Client: The target is a DUF3291 domain-containing protein, with this sequence: MSHRYHLAQVNIARARAPMDHPLMRGFVEQLAPINALAEASPGFVWRLQTEEGDATSIQAFDDPQIIVNLSLWDSLEALRDYVYAGPHLELLKQRKEWMEKVDGPSLALWWLPAGQLPTLEDARRALQSLAERGSTAEAFSFARPFAAPSTQSLPA

The starting minibinder is: SSVEMEYAWLLAERALEKGGLEDYKRILKLLQEFLEELEDPENKDDYDPEERKEDIKMLKKYIKELKKKIKEAQ

A model of the two together, with the target as the first chain:
Amino acid sequence: MSHRYHLAQVNIARARAPMDHPLMRGFVEQLAPINALAEASPGFVWRLQTEEGDATSIQAFDDPQIIVNLSLWDSLEALRDYVYAGPHLELLKQRKEWMEKVDGPSLALWWLPAGQLPTLEDARRALQSLAERGSTAEAFSFARPFAAPSTQSLPA
Amino acid sequence: SSVEMEYAWLLAERALEKGGLEDYKRILKLLQEFLEELEDPENKDDYDPEERKEDIKMLKKYIKELKKKIKEAQ
């Protein structure tokens, strides 16, 4: 069964050092395994990456130490199952060794029509919407999620 | 909220919905560690005051629910 909308997820963090600094080695070593797990997870659609297979070299924000993770899932449940199944608990415990908090929201979710891919501009807009208005149907957080738009609510 | 808190909410909800005893214990320990960090006065300047207040409230809510699940499963 095809989904009419896919769930986009962006998260950002400020790395405490450049990716090639020894301080960041533990984080960098986790990227390939966690990304491979995402790609193998039911409901995975797409993720932002370079030729190296991750997104750490993509400079989406003015601060070059901001790291962006952008992915697309066919449902909120698929994304939840992926996060729950992986070593994310261990990574969360270690994350403060590698990352600083950014000002404002660090994670946003939004629904995107199937067949489209999210852009970095979409991601910046979603984070800004969350900062200005909190969770809404246009951009929301895990704490207050919104359902995908329904075809039954939109007569043709 | 931070990425850590967003993932904490997601992990707690999933554990409460479909998890078992070991999941409850694992997630409970994680949330207690986050709560301890947020309530430590030395860390106050690391957080937005309103976000910190709401995060503490949410952490306490999930901790209570997880403790109840653990008690019921034993």

Consultant: All structures and binding effects here are computed predictions, so none should be taken as an experimental result.

Client: What happens with Glu6→Trp and Leu10→His in the binder's first helix?

Consultant: The result is a large predicted loss. Originally, Glu6 hydrogen-bonds to the backbone of target Phe142, while Leu10 rests against target Arg80, Val83 and Phe142. The variant has no reliable bound arrangement. Tryptophan may disrupt the hydrogen bond, and histidine may be too polar for leucine's site. The start remains the working design.

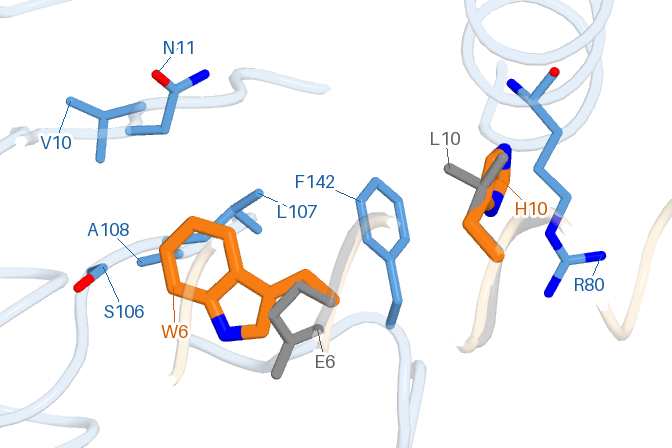
Glu6→Trp and Leu10→His are overlaid on the earlier pose near target Arg80, Leu107 and Phe142, with old side chains gray, new ones orange and target residues blue. The close-ups each come from a single predicted structure, whose polar contacts are dashed; some don't hold up in repeat predictions, and the text doesn't count them.

Client: How about Glu6→Gln with Leu11→Met?

Consultant: The score is essentially unchanged, so neither is kept. Gln6 preserves the hydrogen bond to target Phe142, suggesting that this bond needs no negative charge. Further along the first helix, Leu11 touches target Val83 and Tyr84, whereas Met11 here retains only Tyr84.

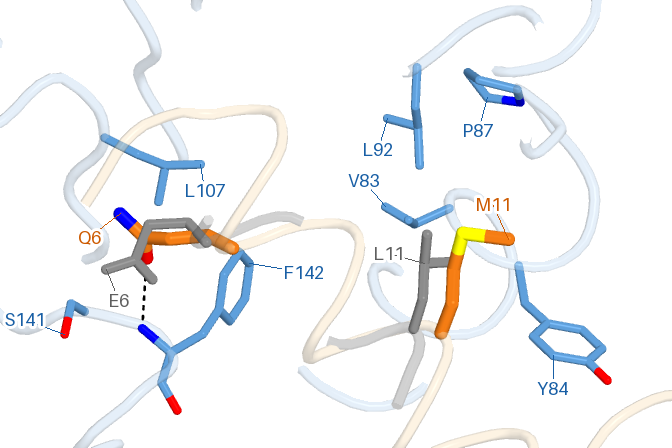
Glu6→Gln and Leu11→Met appear with target Val83, Tyr84, Leu107 and Phe142.

Client: And Val3→Glu with Trp9→Ile?

Consultant: This variant comes out about level, and the working design stays. Val3, early in the first helix, lies against target Asn11, Arg95 and Ser106. Glu3 still touches Asn11, forms a salt bridge with Arg95 and hydrogen-bonds through its backbone to Ser106, so polar contacts may offset lost packing. Ile9 meets target Ala143 as tryptophan does, implying that the large ring is dispensable.

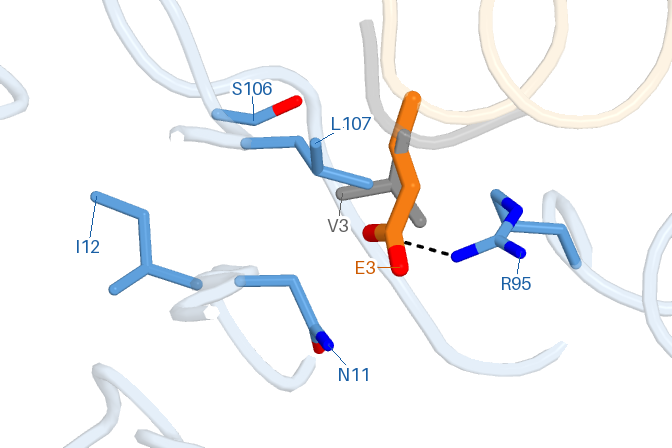
Val3→Glu is shown beside target Asn11, Arg95 and Ser106.

Client: What do Leu10→Asp and Arg14→Tyr do?

Consultant: They make the design far inferior by the score and are dropped. In the working design, Arg14 pairs with target Asp81 and leans on target Tyr84, one helical turn from Leu10. The variant cannot be placed with confidence. A plausible cause is the cost of burying aspartate's charge against the nonpolar target Val83 and Phe142, although this pair does not separate the two replacements.

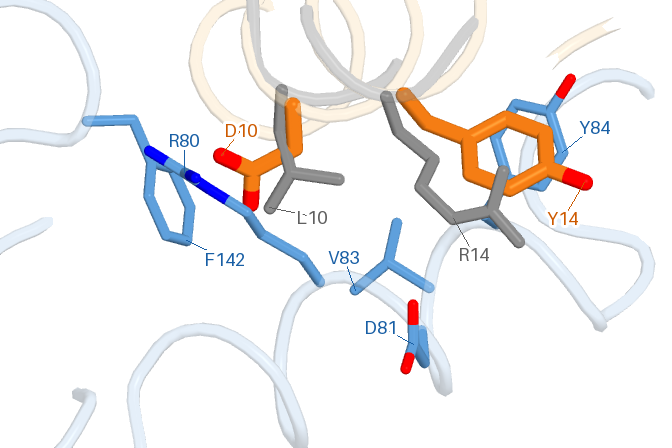
Leu10→Asp and Arg14→Tyr are superimposed on the earlier pose, among target Arg80, Asp81, Val83, Tyr84 and Phe142.

Client: What about Asp23→Leu, Glu37→Leu and Asp46→Leu?

Consultant: A large predicted loss follows, and none is retained. On the binder's second helix, Asp23 hydrogen-bonds to target Tyr84 and Glu37 forms a salt bridge with target Lys96. Asp46, on the third, only grazes target Lys101. Leucine's side chain can make neither polar interaction, which may be why no dependable complex emerges.

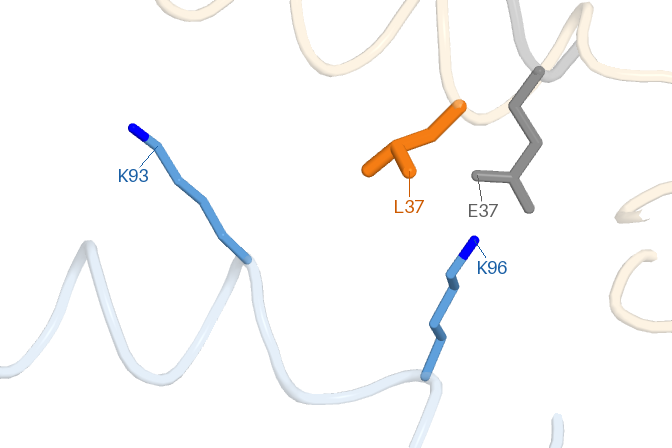
Glu37→Leu is drawn with target Lys93 and Lys96.

Client: How does Glu6→Tyr with Tyr7→Met fare?

Consultant: By the score it is far inferior, so it is set aside. Binder Tyr7 nestles among target Val83, His88, Leu92, Leu107 and Phe142, a largely hydrophobic patch suited to a broad ring. Methionine may fill it poorly, but the Glu6 hydrogen bond is also at stake, and the variant's placement is too uncertain to tell which matters.

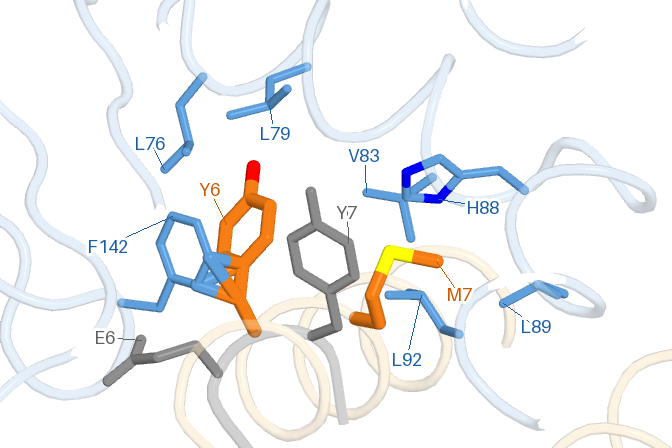
Tyr7→Met and Glu6→Tyr are shown with target Val83, His88, Leu92 and Phe142.

Client: Suppose the replacements are Glu6→Ala, Arg14→Lys and Glu51→Leu.

Consultant: The predicted loss is large, and the working design stands. Alanine cannot reproduce the side-chain hydrogen bond to target Phe142, and leucine removes the fourth-helix charge that pairs with target Lys101. Lysine could in principle still pair with target Asp81. Without a trustworthy bound structure, the blame cannot be divided.

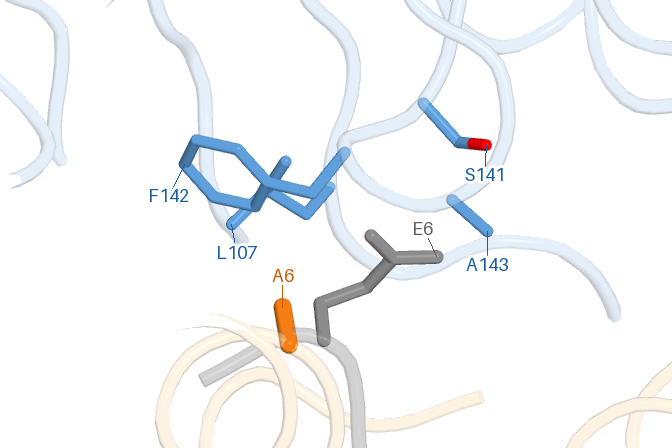
Glu6→Ala appears alongside target Leu107, Ser141, Phe142 and Ala143.

Client: What comes of Glu4→Phe and Glu6→Arg?

Consultant: This pair is far inferior by the score and is discarded. Binder Glu4 normally lies against target Leu92 and forms a salt bridge with target Arg95. Phenylalanine gives up that pairing, while arginine at position 6 swaps a hydrogen-bond acceptor for a longer, positive donor. Either could explain the lack of a settled pose.

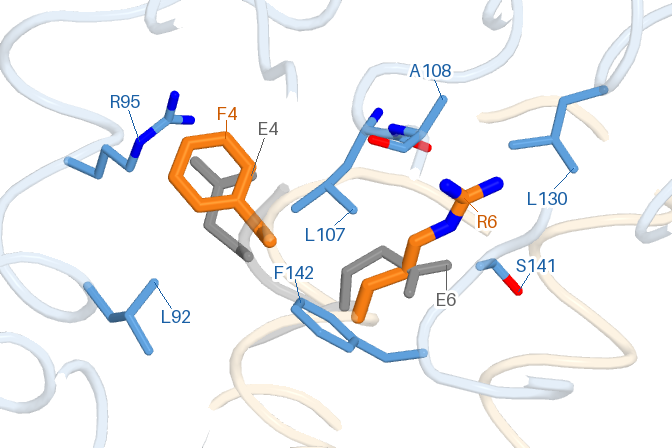
Glu4→Phe and Glu6→Arg are laid over the earlier pose near target Leu92, Arg95, Leu107 and Phe142.

Client: And Glu6→Tyr together with Trp9→Thr?

Consultant: That brings another large predicted loss, so neither carries forward. The original residues meet target Leu107, Phe142 and Ala143, and the new contacts cannot be reliably assigned. Since position 9 tolerates isoleucine, suspicion falls on the bulky Tyr6, though threonine, a poor helix former, may contribute.

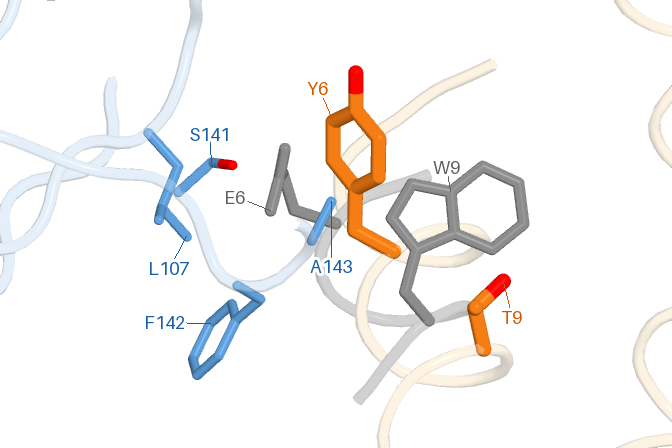
Glu6→Tyr and Trp9→Thr are pictured with target Leu107, Phe142 and Ala143.

Client: Where do Glu4→Lys, Asp23→Ala and Leu30→Tyr lead?

Consultant: To a far inferior score, leaving the working design as it is. No convincing complex is predicted, so the explanation rests on the old contacts. Lys4 would face target Arg95 with a like charge, Ala23 cannot keep the hydrogen bond to target Tyr84, and Tyr30 may crowd the spot where the second helix meets target Leu89 and Leu92.

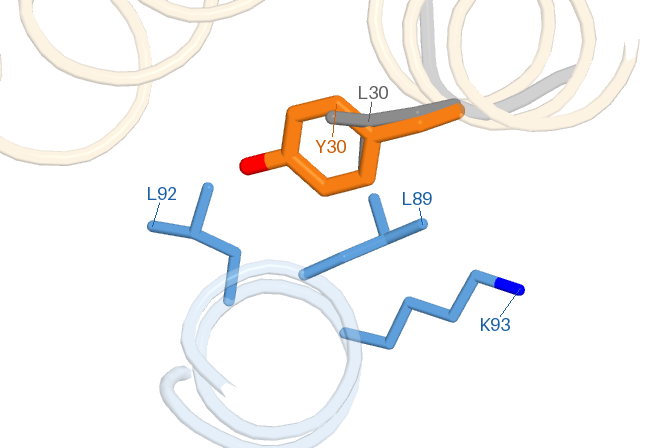
Leu30→Tyr is placed on the earlier pose beside target Leu89, Leu92 and Lys93.

Client: What about Trp9→Tyr, Arg14→Tyr and Lys44→Ala?

Consultant: There is no clear predicted change, and they are not adopted. Tyr14 trades arginine's salt bridge with target Asp81 for a hydrogen bond and lies against target Arg80, Asp81 and Tyr84. Tyr9 loses steady contact with target Ala143, and position 44, on the third helix, has no lasting contact either way. This tolerance of Tyr14 points to Asp10 as the likelier problem in the earlier pair.

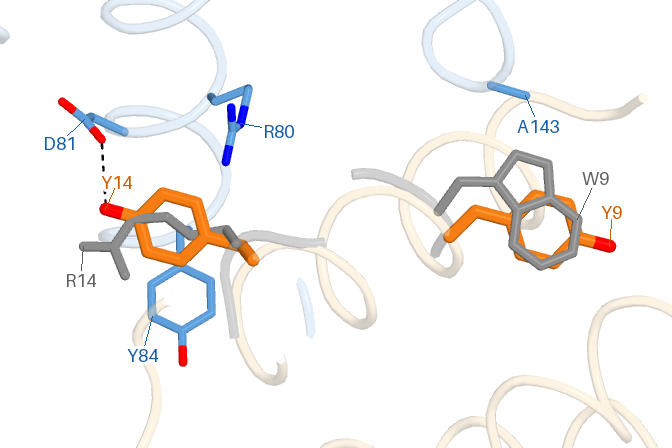
Arg14→Tyr and Trp9→Tyr are displayed with target Arg80, Asp81, Tyr84 and Ala143.

Client: How does Trp9→Tyr do alongside Lys29→Glu?

Consultant: It gives a predicted gain, and both enter the working design. Tyr9 only brushes target Ala143, where tryptophan sits against it, and position 29 on the second helix has no steady target contact before or after. Elsewhere, binder Glu6 now touches target Ser141, and binder Tyr7 hydrogen-bonds to target Asn11. The replaced residues' own contacts do not explain the gain.

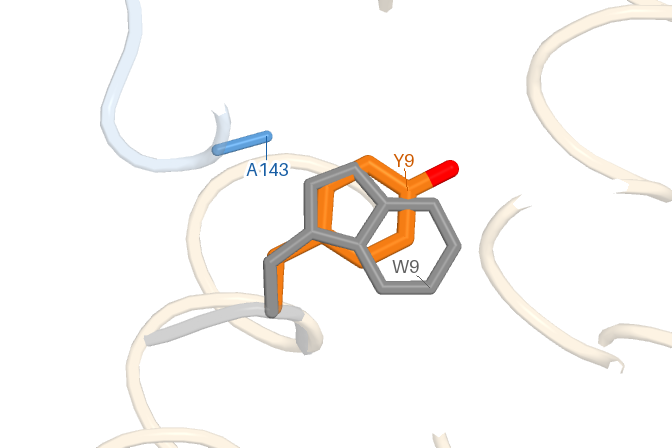
Trp9→Tyr is shown with target Ala143.

Client: What follows from Leu11→Met, Glu13→Thr and Glu17→Asp?

Consultant: This variant is superior by the score, and all three first-helix replacements carry forward. Met11 keeps leucine's contacts with target Val83 and Tyr84 and reaches His88 and Leu92 in place of Leu89. Glu17 sits near the like-charged target Glu77, whereas the shorter Asp17 forms a salt bridge with target Arg80. Position 13 hardly meets Arg80 in either form.

Binder Arg26 and Ile27 also gain contacts with target Tyr84, while the recent Ser141 and Asn11 contacts disappear. Better charge pairing and packing are both plausible causes, but neither is isolated.

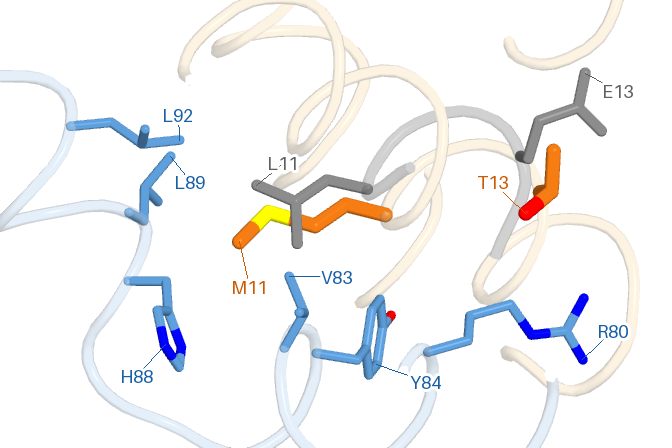
Leu11→Met and Glu13→Thr appear among target Arg80, Val83, Tyr84, His88 and Leu92.

Client: And Arg14→Tyr with Glu37→Asp?

Consultant: The score holds about steady, so the working design does too. Tyr14 lies along target Arg80, Asp81 and Tyr84 without arginine's salt bridge. Asp37, shorter than glutamate, scarcely reaches target Lys96 and loses that bridge as well. New contacts from binder Ser1 to target Ser106 and binder Met58 to target Ala143 may compensate.

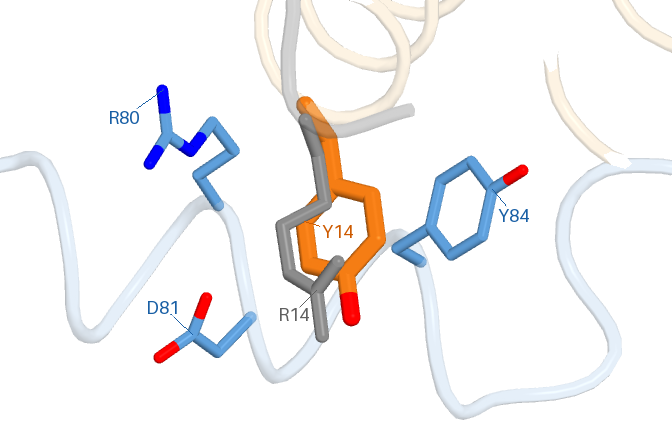
Arg14→Tyr is drawn beside target Arg80, Asp81 and Tyr84.

Client: What is the effect of Ala15→Asn and Tyr47→Asp?

Consultant: A large predicted loss, and both are left behind. Ala15, on the first helix, sits against target Tyr84, while Tyr47, in a binder loop, only skims target Lys101. The variant has no credible docked position. The larger, polar asparagine may fit poorly or weaken the helix, but an effect of the loop replacement cannot be excluded.

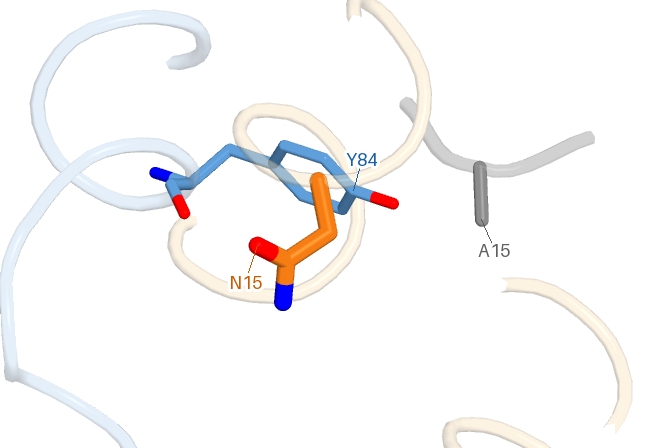
Ala15→Asn is overlaid on the earlier pose next to target Tyr84.

Client: How about Glu6→Gln, Arg14→Tyr and Arg26→Lys?

Consultant: Together they are superior by the score and join the working design. Gln6 keeps glutamate's hydrogen bonds to the backbone of target Phe142 and Ala143, though it no longer packs against Phe142. Tyr14 again exchanges the salt bridge to target Asp81 for packing. On the second helix, Lys26 gives up arginine's hydrogen bond to target Tyr84 and its contact with target Leu89.

Elsewhere, binder Ser1 and Tyr7 gain hydrogen bonds to target Ser106 and Gln9 respectively, and binder Met58 meets target Ala143. Gln6 and Tyr14 each occur in earlier level variants, so the gain may reflect a combined adjustment of the fit, with no single replacement earning the credit.

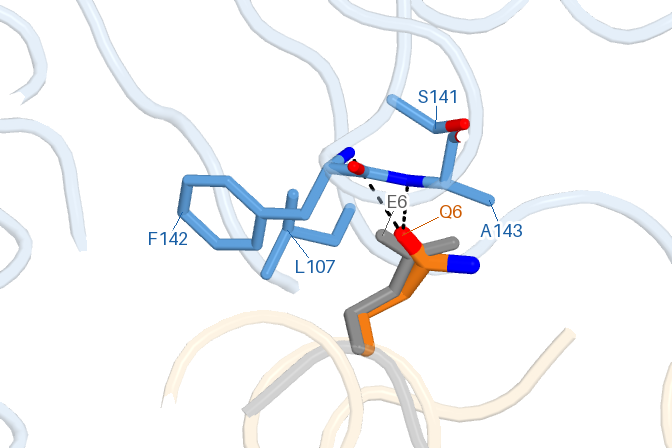
Glu6→Gln is pictured with target Leu107, Ser141, Phe142 and Ala143.

Client: Which design is best overall?

Consultant: That last variant, which is far superior to the start by the score and has a confidently predicted interface. It carries Glu6→Gln, Trp9→Tyr, Leu11→Met, Glu13→Thr, Arg14→Tyr, Glu17→Asp, Arg26→Lys and Lys29→Glu.

Its sequence is: SSVEMQYAYLMATYALDKGGLEDYKKILELLQEFLEELEDPENKDDYDPEERKEDIKMLKKYIKELKKKIKEAQ

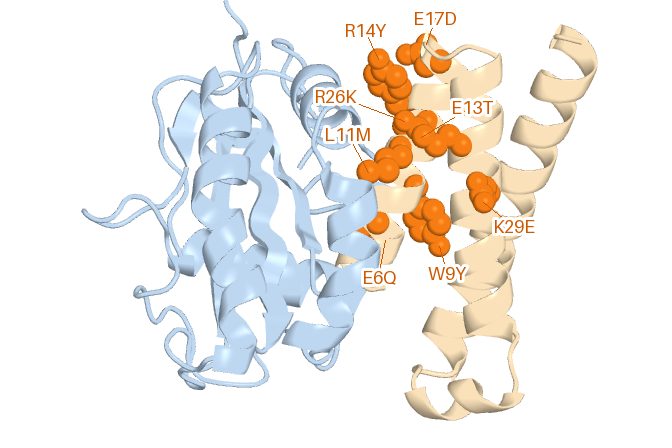
The whole final complex has the target in pale blue and the binder in pale orange, with side chains that differ from the start as orange spheres.

Client: So what does this target want from a binder?

Consultant: The predictions favor a first helix with an aromatic Tyr7 and nonpolar Leu10 and Met11, covering the target patch around Val83, Tyr84, Leu92 and Phe142. At binder position 6 they favor glutamate or glutamine, which can hydrogen-bond to the target backbone. Position 14 accepts arginine or tyrosine beside target Asp81, and positions 3 and 9 allow some variety.

Around that core, the favored design pairs binder Glu4, Asp17, Glu33, Glu37 and Glu51 with target Arg95, Arg80, Lys93, Lys96 and Lys101 respectively, and binder Asp23 hydrogen-bonds to target Tyr84.

The predictions argue against aromatic residues, alanine or arginine at binder position 6, polar residues at 10, and removing the ring at 7 or the acids at 4 and 23. Larger side chains at 15 and 30 are also suspect. Each warning comes from combined replacements, so it remains an inference about any one position.